Mutating a nanobody against a Bacteroidota response regulator

The starting design was a 121-residue nanobody (VHH), modelled with its CDR loops and part of its framework lying against a response regulator from Bacteroidota. No design here was made or assayed, and all structures and binding outcomes are computed predictions.

Target, possibly a single domain of the protein: MANEDKKIFICDDDQGILDVLEIILESQGYMIFKEIDSTLLFNKLKEEKGDLLLLDLWMPVLSGHELINIIRKDPQTKKLPIIVLSASRNEKDMALNAGANQFISKPFDMDEIITSVEKIIK

Starting design: EVQLVESGGGLVQAGGSLRLSCAASGRTDSITSMGWFRQAPGKERTFVARISWSDGSTYYADSVKGRFTISRDNAKNTVYLQMNSLKPEDTAIYYCAAKTLDPYGIISDYWGQGTQVTVSS

Backbone model:
């Protein structure tokens, strides 16, 4: 299947990491939307109707768990697949309980991101 | 590998100031940003401030804007958190954190052991 109609949102507070993830995932044919400011993310998800959210819990204003809860409560976004990027098992459990679909443990490489995205977005 | 060592925590009266330091060592050439998080008893770890290595841009949690300032020493791999106008609700263990992206594309987070800040009323 062509990936070119799949929209992936990436939320991370590090512009360098956003840029690298964009390059790698665009190379797989996805359309990428980057957001460095977690407070702006929810409104953008409603505007663009994304197919997947990659979410780093290293976030400045809302905890990732609060953001996941907001996404899951809105009819327009409640079914959005969410992959969380996490450094700890405790963060994993909290993210999954809030409604994330998968997590990827740090450290991770670009092949791991590609594989996880392919599995969930299809 | 990156090691992070915090210092500067302590006990201070409300309205007072503290300056936290975090020294990074090891593979510091992979650092893309550094920041501070805090964890009050019984609460989850929350973001305080970060500084980007590439352009020096800073970002703060709303609860600390105007009171806290993050900065870095370009000659040393050290970041600072200047905490002014401290409040009892700022009481927490403060953790330094670093985000890295190495030349092989490995993305990692590193954390210090934390330093206690206690603000008495």
């Amino acid at each position: 299947m062509a990936n070119e109609d799949k929209k992936i949102f990436i939320c991370d507070d590090d512009q360098g990491i956003l840029d690298v993830l964009e390059i790698i995932l665009e190379s797989q044919g996805y359309m990428i939307f980057k957001e460095i400011d977690s407070t702006l993310l929810f409104n953008k998800l409603k505007e663009e109707k994304g197919d997947l959210l990659l979410l780093d819990l290293w976030m400045p204003v809302l905890s990732g768990h609060e953001l996941i809860n907001i996404i899951r409560k809105d009819p327009q976004t409640k079914k959005l697949p969410i992959i969380v990027l996490s450094a700890s098992r405790n963060e994993k459990d909290m993210a999954l309980n809030a409604g994330a679909n998968q997590f990827i443990s740090k450290p991770f490489d670009m092949d791991e991101i590609i594989t996880s995205v392919e599995k969930i977005i299809k | 590998e990156v090691q992070l060592v915090e210092s500067g925590g302590g006990l201070v009266q409300a309205g007072g100031s503290l300056r936290l330091s975090c020294a990074a060592s090891g593979r510091t050439d992979s650092i893309t940003s550094m920041g501070w998080f805090r964890q009050a008893p019984g609460k989850e770890r929350t973001f305080v401030a970060r500084i980007s290595w590439s352009d020096g841009s800073t970002y703060y949690a709303d609860s600390v804007k105007g009171r806290f300032t993050i900065s870095r020493d370009n000659a040393k791999n050290t970041v600072y958190l200047q905490m002014n106008s401290l409040k009892p609700e700022d009481t927490a263990i403060y953790y330094c954190a670093a985000k890295t992206l190495d030349p092989y594309g490995i993305i990692s987070d590193y954390w210090g052991q934390g330093t206690q800040v206690t603000v008495s009323s």

Numbering is sequential along each chain and follows no antibody scheme. In the starting model, binder K99 in CDR3 formed salt bridges with an acidic cluster on the target, D12, D13 and D56. Binder R50 in CDR2 also paired with target D13, while binder T32 and S33 in CDR1 hydrogen-bonded to target D14. Further along CDR3, L101 and I107 lay on a hydrophobic patch of target I17, V20, F108 and M110, and binder D109 paired with target K106. The binder's F37, F47 and Y59 covered the target loop from W58 to V61.

Each step mutated the working design, meaning the best one so far, and was judged against it. All mutations refer to the binder.

1. Predicted affinity for S33->R/S108->R: severely compromised. Binder S33 had hydrogen-bonded to target D14, and binder S108 had only grazed target P107. The variant could not be placed reliably on the target, so there were no new contacts to read. Arginine might seem suited to an acidic surface, but its bulk may not have fitted at one or both sites.

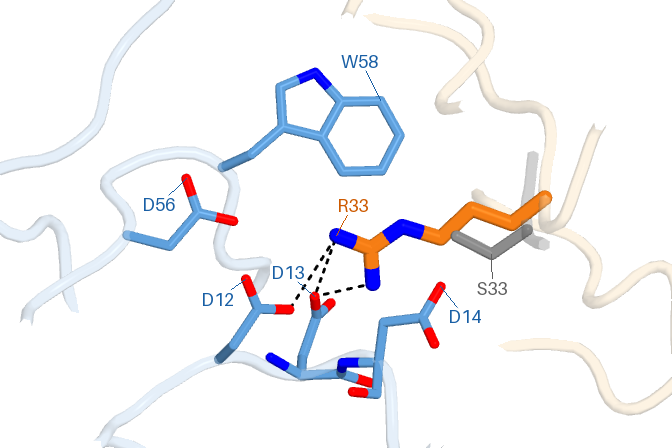
S33->R beside target D12, D13, D14, D56 and W58, with the old side chain gray, the new one orange and target residues blue. Only one of the repeated predictions is pictured each time, with dashes for its possible hydrogen bonds; the description keeps to bonds found in a majority of the models.

2. The computed effect of S33->R/G35->S on binding, judged against the working design, was a large reduction. Binder S33 had bonded to target D14, and binder G35 had sat at the edge of target W58. Again no dependable complex emerged. The repeat cast suspicion on arginine at position 33, although it was never tried alone.

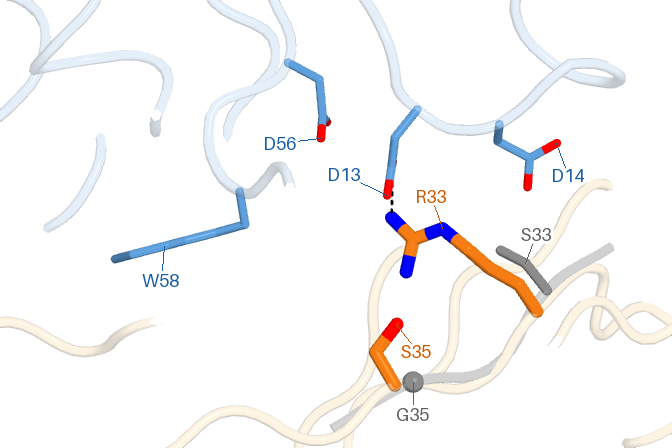
S33->R/G35->S with target D13, D14, D56 and W58.

3. The predicted effect of G35->S/L101->I on binding was positive. Binder L101 had rested on target V20, whereas isoleucine reached both I17 and V20, perhaps because its branching suited that helix surface. Binder I107 also gained target L21. The new S35 made no lasting target contact, binder A97 and K99 lost target W58, and binder F47 lost target M59. The mutations' contributions could not be separated, and both entered the working design.

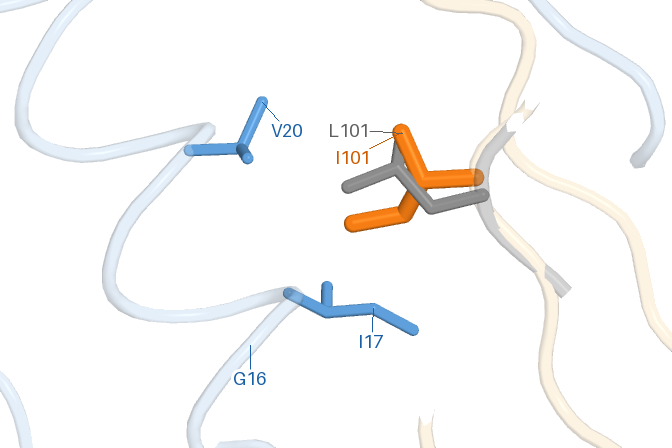
L101->I against target G16, I17 and V20.

4. I107->M/D109->Q was predicted to be roughly neutral for binding. Methionine kept the backbone hydrogen bond to target F108 and stayed on the hydrophobic patch, exchanging target M110 for V20. Glutamine replaced the salt bridge to target K106 with a hydrogen bond and removed a negative charge near target D56. Binder S33 lost a backbone hydrogen bond to target D14. Gains and losses may have cancelled, and neither mutation was kept.

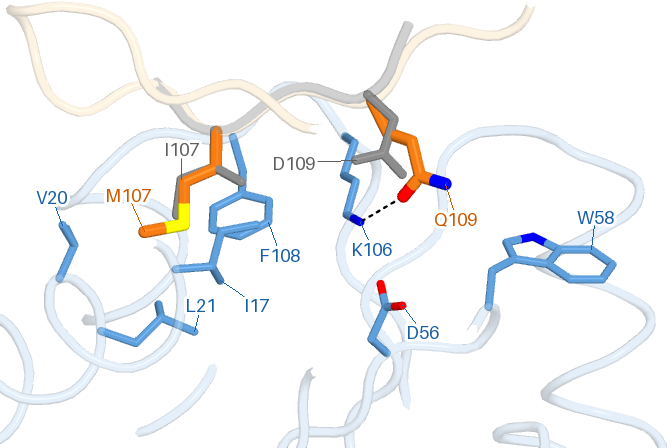
I107->M/D109->Q among target I17, V20, L21, D56, K106 and F108.

5. Summary for K99->R/I106->Y: a large predicted setback. Binder K99 had bridged target D12, D13 and D56, and binder I106 had leaned on target P107 and D109. The variant had no trustworthy binding geometry. Arginine preserved the charge, so its broader head may have fitted the cluster poorly, though the tyrosine could also have been responsible.

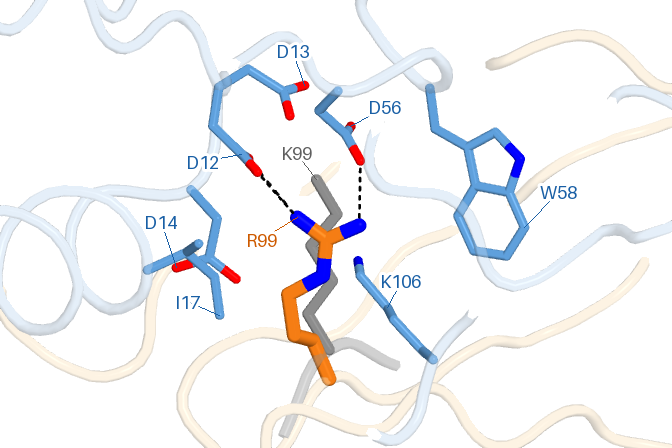
K99->R at target D12, D13, D14, D56 and K106.

6. Predicted affinity for T32->I/K99->Y: greatly weakened. Isoleucine lacked the hydroxyl with which binder T32 could bond to target D14, and tyrosine lacked the charge that binder K99 had offered the acidic cluster. The complex could not be modelled with confidence, plausibly because these polar anchors were gone.

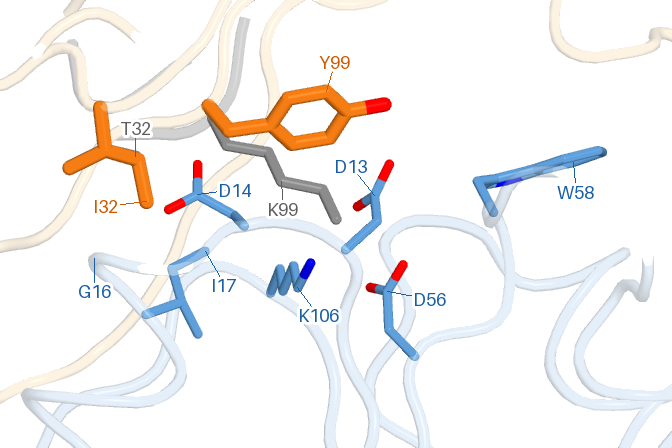
T32->I/K99->Y, laid onto the earlier design's pose, near target D13, D14, I17 and D56.

7. The modelled effect of Y59->I/I107->Y on binding, relative to the working design, was a reduction. Binder I59 still touched target P60. Binder Y107 kept the backbone bond to target F108 and added hydrogen bonds to target D12 and K106, but gave up target L21 and M110. Binder I106 gained target F108, while binder K99 lost target I17. The new polar contacts may not have repaid the lost hydrophobic ones, although the smaller residue at 59 could have contributed.

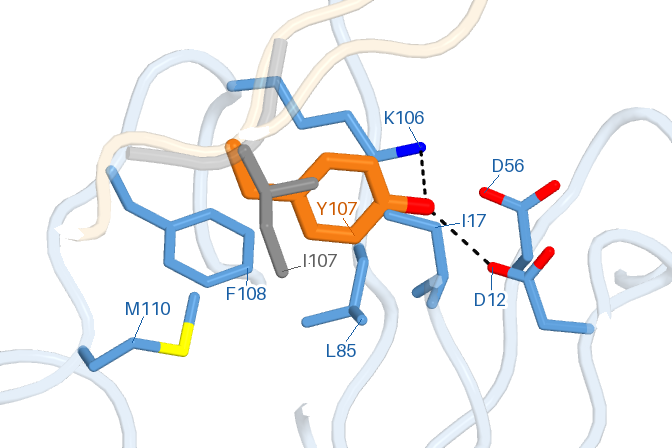
I107->Y with target D12, I17, K106, F108 and M110.

8. The expected effect of T32->H/S108->F on binding was strongly negative. Binder T32 had bonded to target D14, and binder S108 had brushed target K106 and P107. With rings replacing both small side chains, no reliable placement was found. Crowding was a possible cause, but could not be assigned to either site.

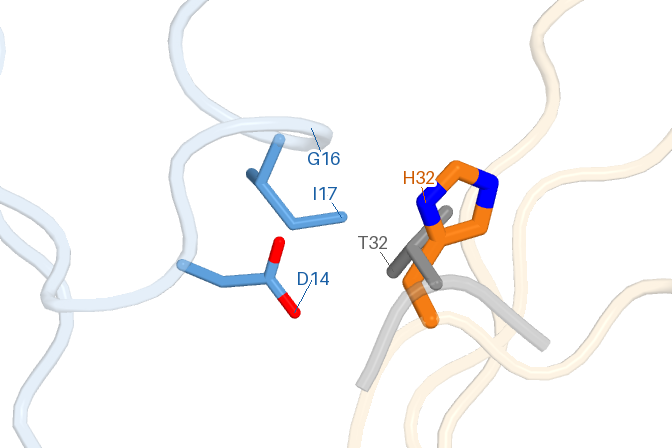
T32->H beside target D14, G16 and I17.

9. I101->R/G105->L was predicted to be highly unfavorable for binding. Binder R101 retained target V20 but lost I17. Binder L105 reached target V20, where glycine had only skimmed target F108, D109 and M110. Binder I106 lost target D109, and binder I107 lost target M110. Placing a charge on the hydrophobic patch was a plausible cost, though the leucine's share was unknown.

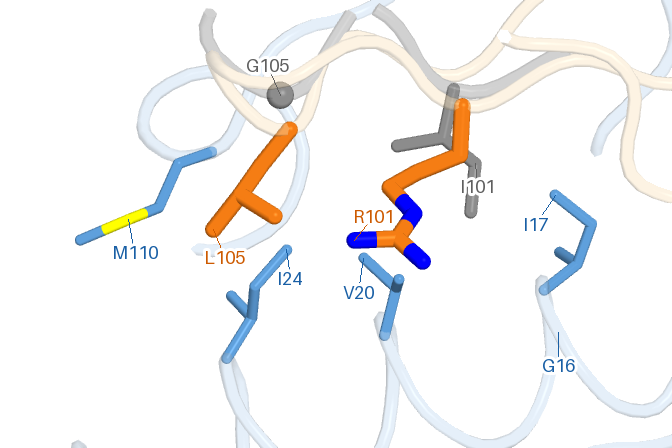
I101->R/G105->L against target I17, V20, I24 and M110.

10. Summary for R50->G/I101->Y: a major computed setback. Glycine removed the side chain that had held target D13 through a salt bridge and a hydrogen bond to its backbone. Tyrosine put a large ring where binder I101 had fitted against target I17 and V20. Either change might explain why the variant found no convincing position on the target.

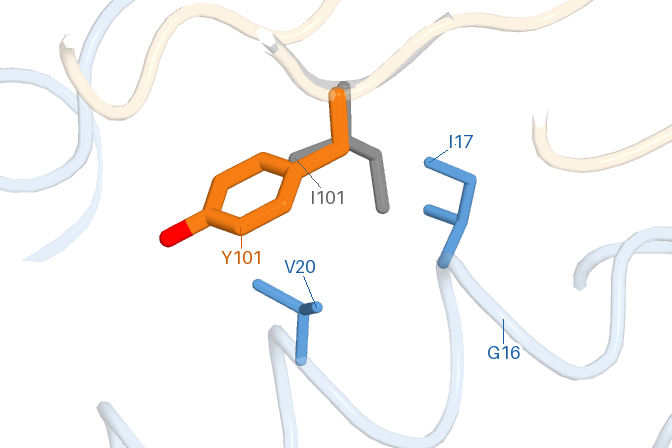
I101->Y beside target G16, I17 and V20.

11. Predicted affinity for T32->S/G105->F: improved. Serine preserved the hydrogen bond to target D14. Phenylalanine turned the glancing contact of binder G105 into packing against target V20, I24 and M110, while binder I107 let go of M110. Wider coverage of the hydrophobic patch was a reasonable explanation, although neither mutation was tried alone. Both were carried forward.

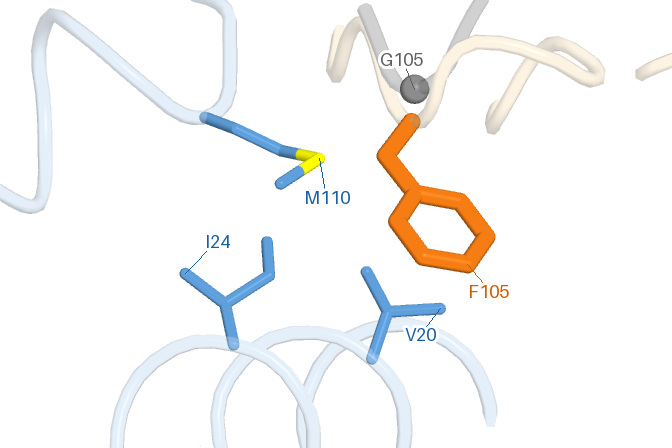
G105->F with target V20, I24 and M110.

12. The predicted effect of S32->R/R50->H on binding, judged against the new working design, was a steep reduction. Binder R32 formed a salt bridge with target D14, but binder H50 touched target P60 and kept none of the arginine's contacts with D13. Binder S33 and K99 lost contacts with target D14, binder I101 lost target G16, and binder F47 gained target V61. The new salt bridge apparently could not make up for the disrupted network around it.

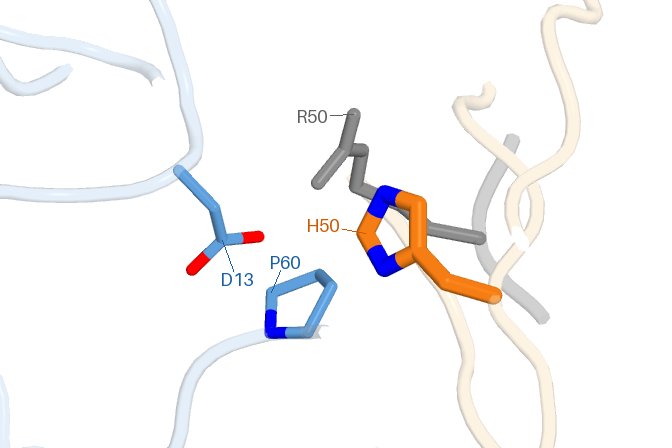
R50->H with target D13 and P60.

13. The computed effect of S32->T/K99->R on binding was sharply negative. Binder S32 had bonded to target D14 and binder K99 to the acidic cluster, but the variant yielded no dependable complex. Threonine at 32 had made that same bond in earlier working designs. Together with step 5, this pointed to arginine at 99, suggesting that the cluster needed lysine's shape as well as its charge.

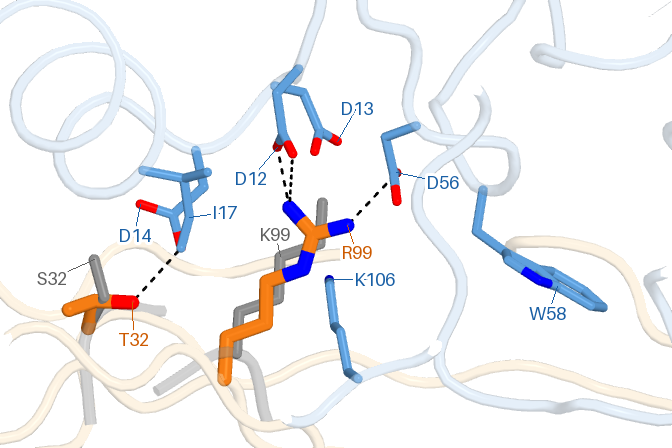
S32->T/K99->R near target D12, D13, D14 and D56.

14. K99->D/I101->E was expected to be very unfavorable for binding. Aspartate reversed the charge that had paired with target D12, D13 and D56, and glutamate replaced a hydrophobic contact with target I17 and V20. No reliable arrangement was obtained. Charge repulsion and the cost of burying a carboxylate were both likely contributors.

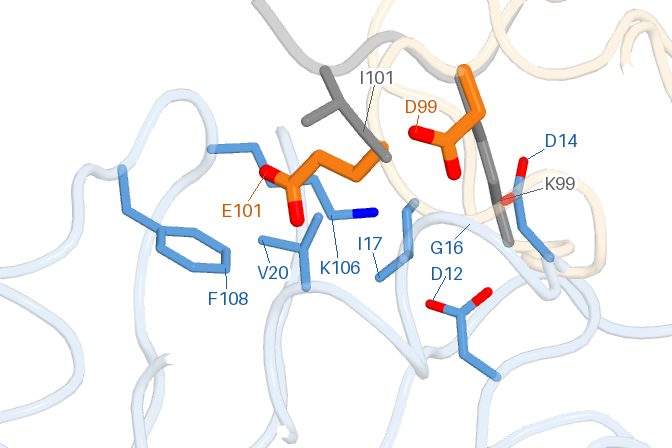
K99->D/I101->E, laid onto the earlier design's pose, with target D12, D14, I17 and V20.

15. Summary for S33->Y/S108->R: a severe setback in predicted binding. Binder S33 had held target D14 through backbone and side-chain hydrogen bonds, while binder S108 had made only faint contact with target K106 and P107. The variant's placement was uncertain. As in step 1, both serines had been enlarged together, so either site might have lacked room.

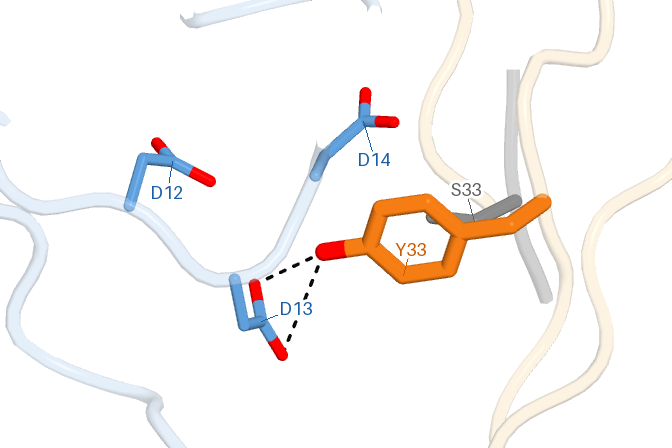
S33->Y beside target D12, D13 and D14.

16. Modelled affinity for Y59->F/K99->Q: heavily compromised. Binder Q99 hydrogen-bonded to target D14 and K106 and still touched I17, but the lysine's salt bridges were gone. Binder residue 59 shifted from target P60 to D13 and I36. Binder R50 lost its bond to the target D13 backbone, and binder F105 and I107 lost target I24 and L21, respectively. Neutral hydrogen bonds seemed a poor substitute for charge pairing, though the shifted ring may also have mattered.

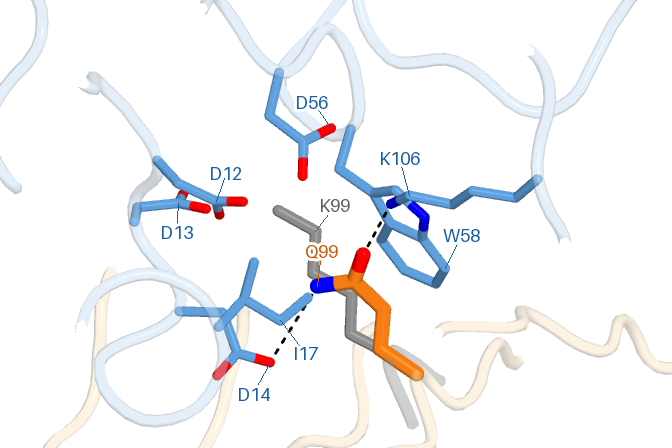
K99->Q among target D12, D13, D14, I17, D56 and K106.

17. The predicted effect of I106->T/D109->S on binding, compared with the working design, was an improvement. Binder I106 had rested on target D109, whereas threonine only skirted target P107, F108 and D109. Binder S109 traded the salt bridge with target K106 for a hydrogen bond, removing a negative charge near target D56, and binder E44 regained its starting hydrogen bond to target H65. Relief of repulsion may have helped. However, glutamine had removed the same charge in step 4 without a net gain, so side-chain size or the accompanying mutations probably mattered too. Both mutations were kept.

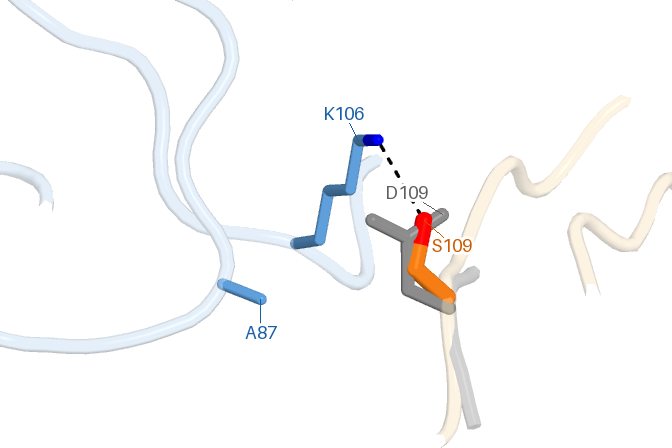
D109->S with target A87 and K106.

The design from step 17 was the best overall, with predicted binding far better than that of the start. It carried T32->S/G35->S/L101->I/G105->F/I106->T/D109->S, accumulated in steps 3, 11 and 17.

Final design: EVQLVESGGGLVQAGGSLRLSCAASGRTDSISSMSWFRQAPGKERTFVARISWSDGSTYYADSVKGRFTISRDNAKNTVYLQMNSLKPEDTAIYYCAAKTIDPYFTISSYWGQGTQVTVSS

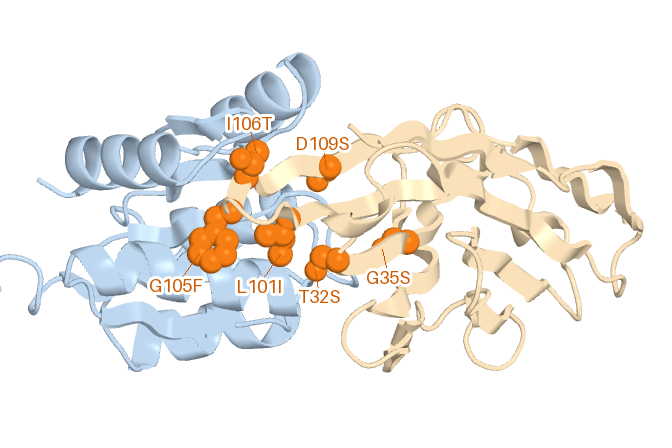
The whole final complex, with the target pale blue, the binder pale orange and side chains that differ from the start as orange spheres.

The predictions favored a binder that met the target's acidic loop region with precisely placed charges and small hydrogen-bonding groups. That meant lysine at binder position 99 for target D12, D13 and D56, arginine at 50 for target D13, and serines at 32 and 33 for target D14, with threonine also workable at 32. Every variant that replaced K99 or R50, or put a bulky residue at 32 or 33, fared far worse, even when it added positive charge.

On the neighboring hydrophobic patch, the predictions favored isoleucine at binder 101, phenylalanine at 105 and isoleucine at 107. Together these covered target I17, V20, L21, I24, F108 and M110, with a backbone hydrogen bond joining binder 107 to target F108. Methionine at 107 appeared tolerable. Small, neutral, polar residues suited binder 106, 108 and 109, the last bonding to target K106. Binder F37, R45 and W111 lay against target W58, and binder F47 and Y59 against P60, although of these only Y59 was varied.

Because mutations came in pairs, these single-position preferences remain inferences. Within that limit, the predictions argued against charged residues or tyrosine at binder 101, tyrosine at 107, large side chains at 108, and above all the loss of lysine at 99, even to arginine.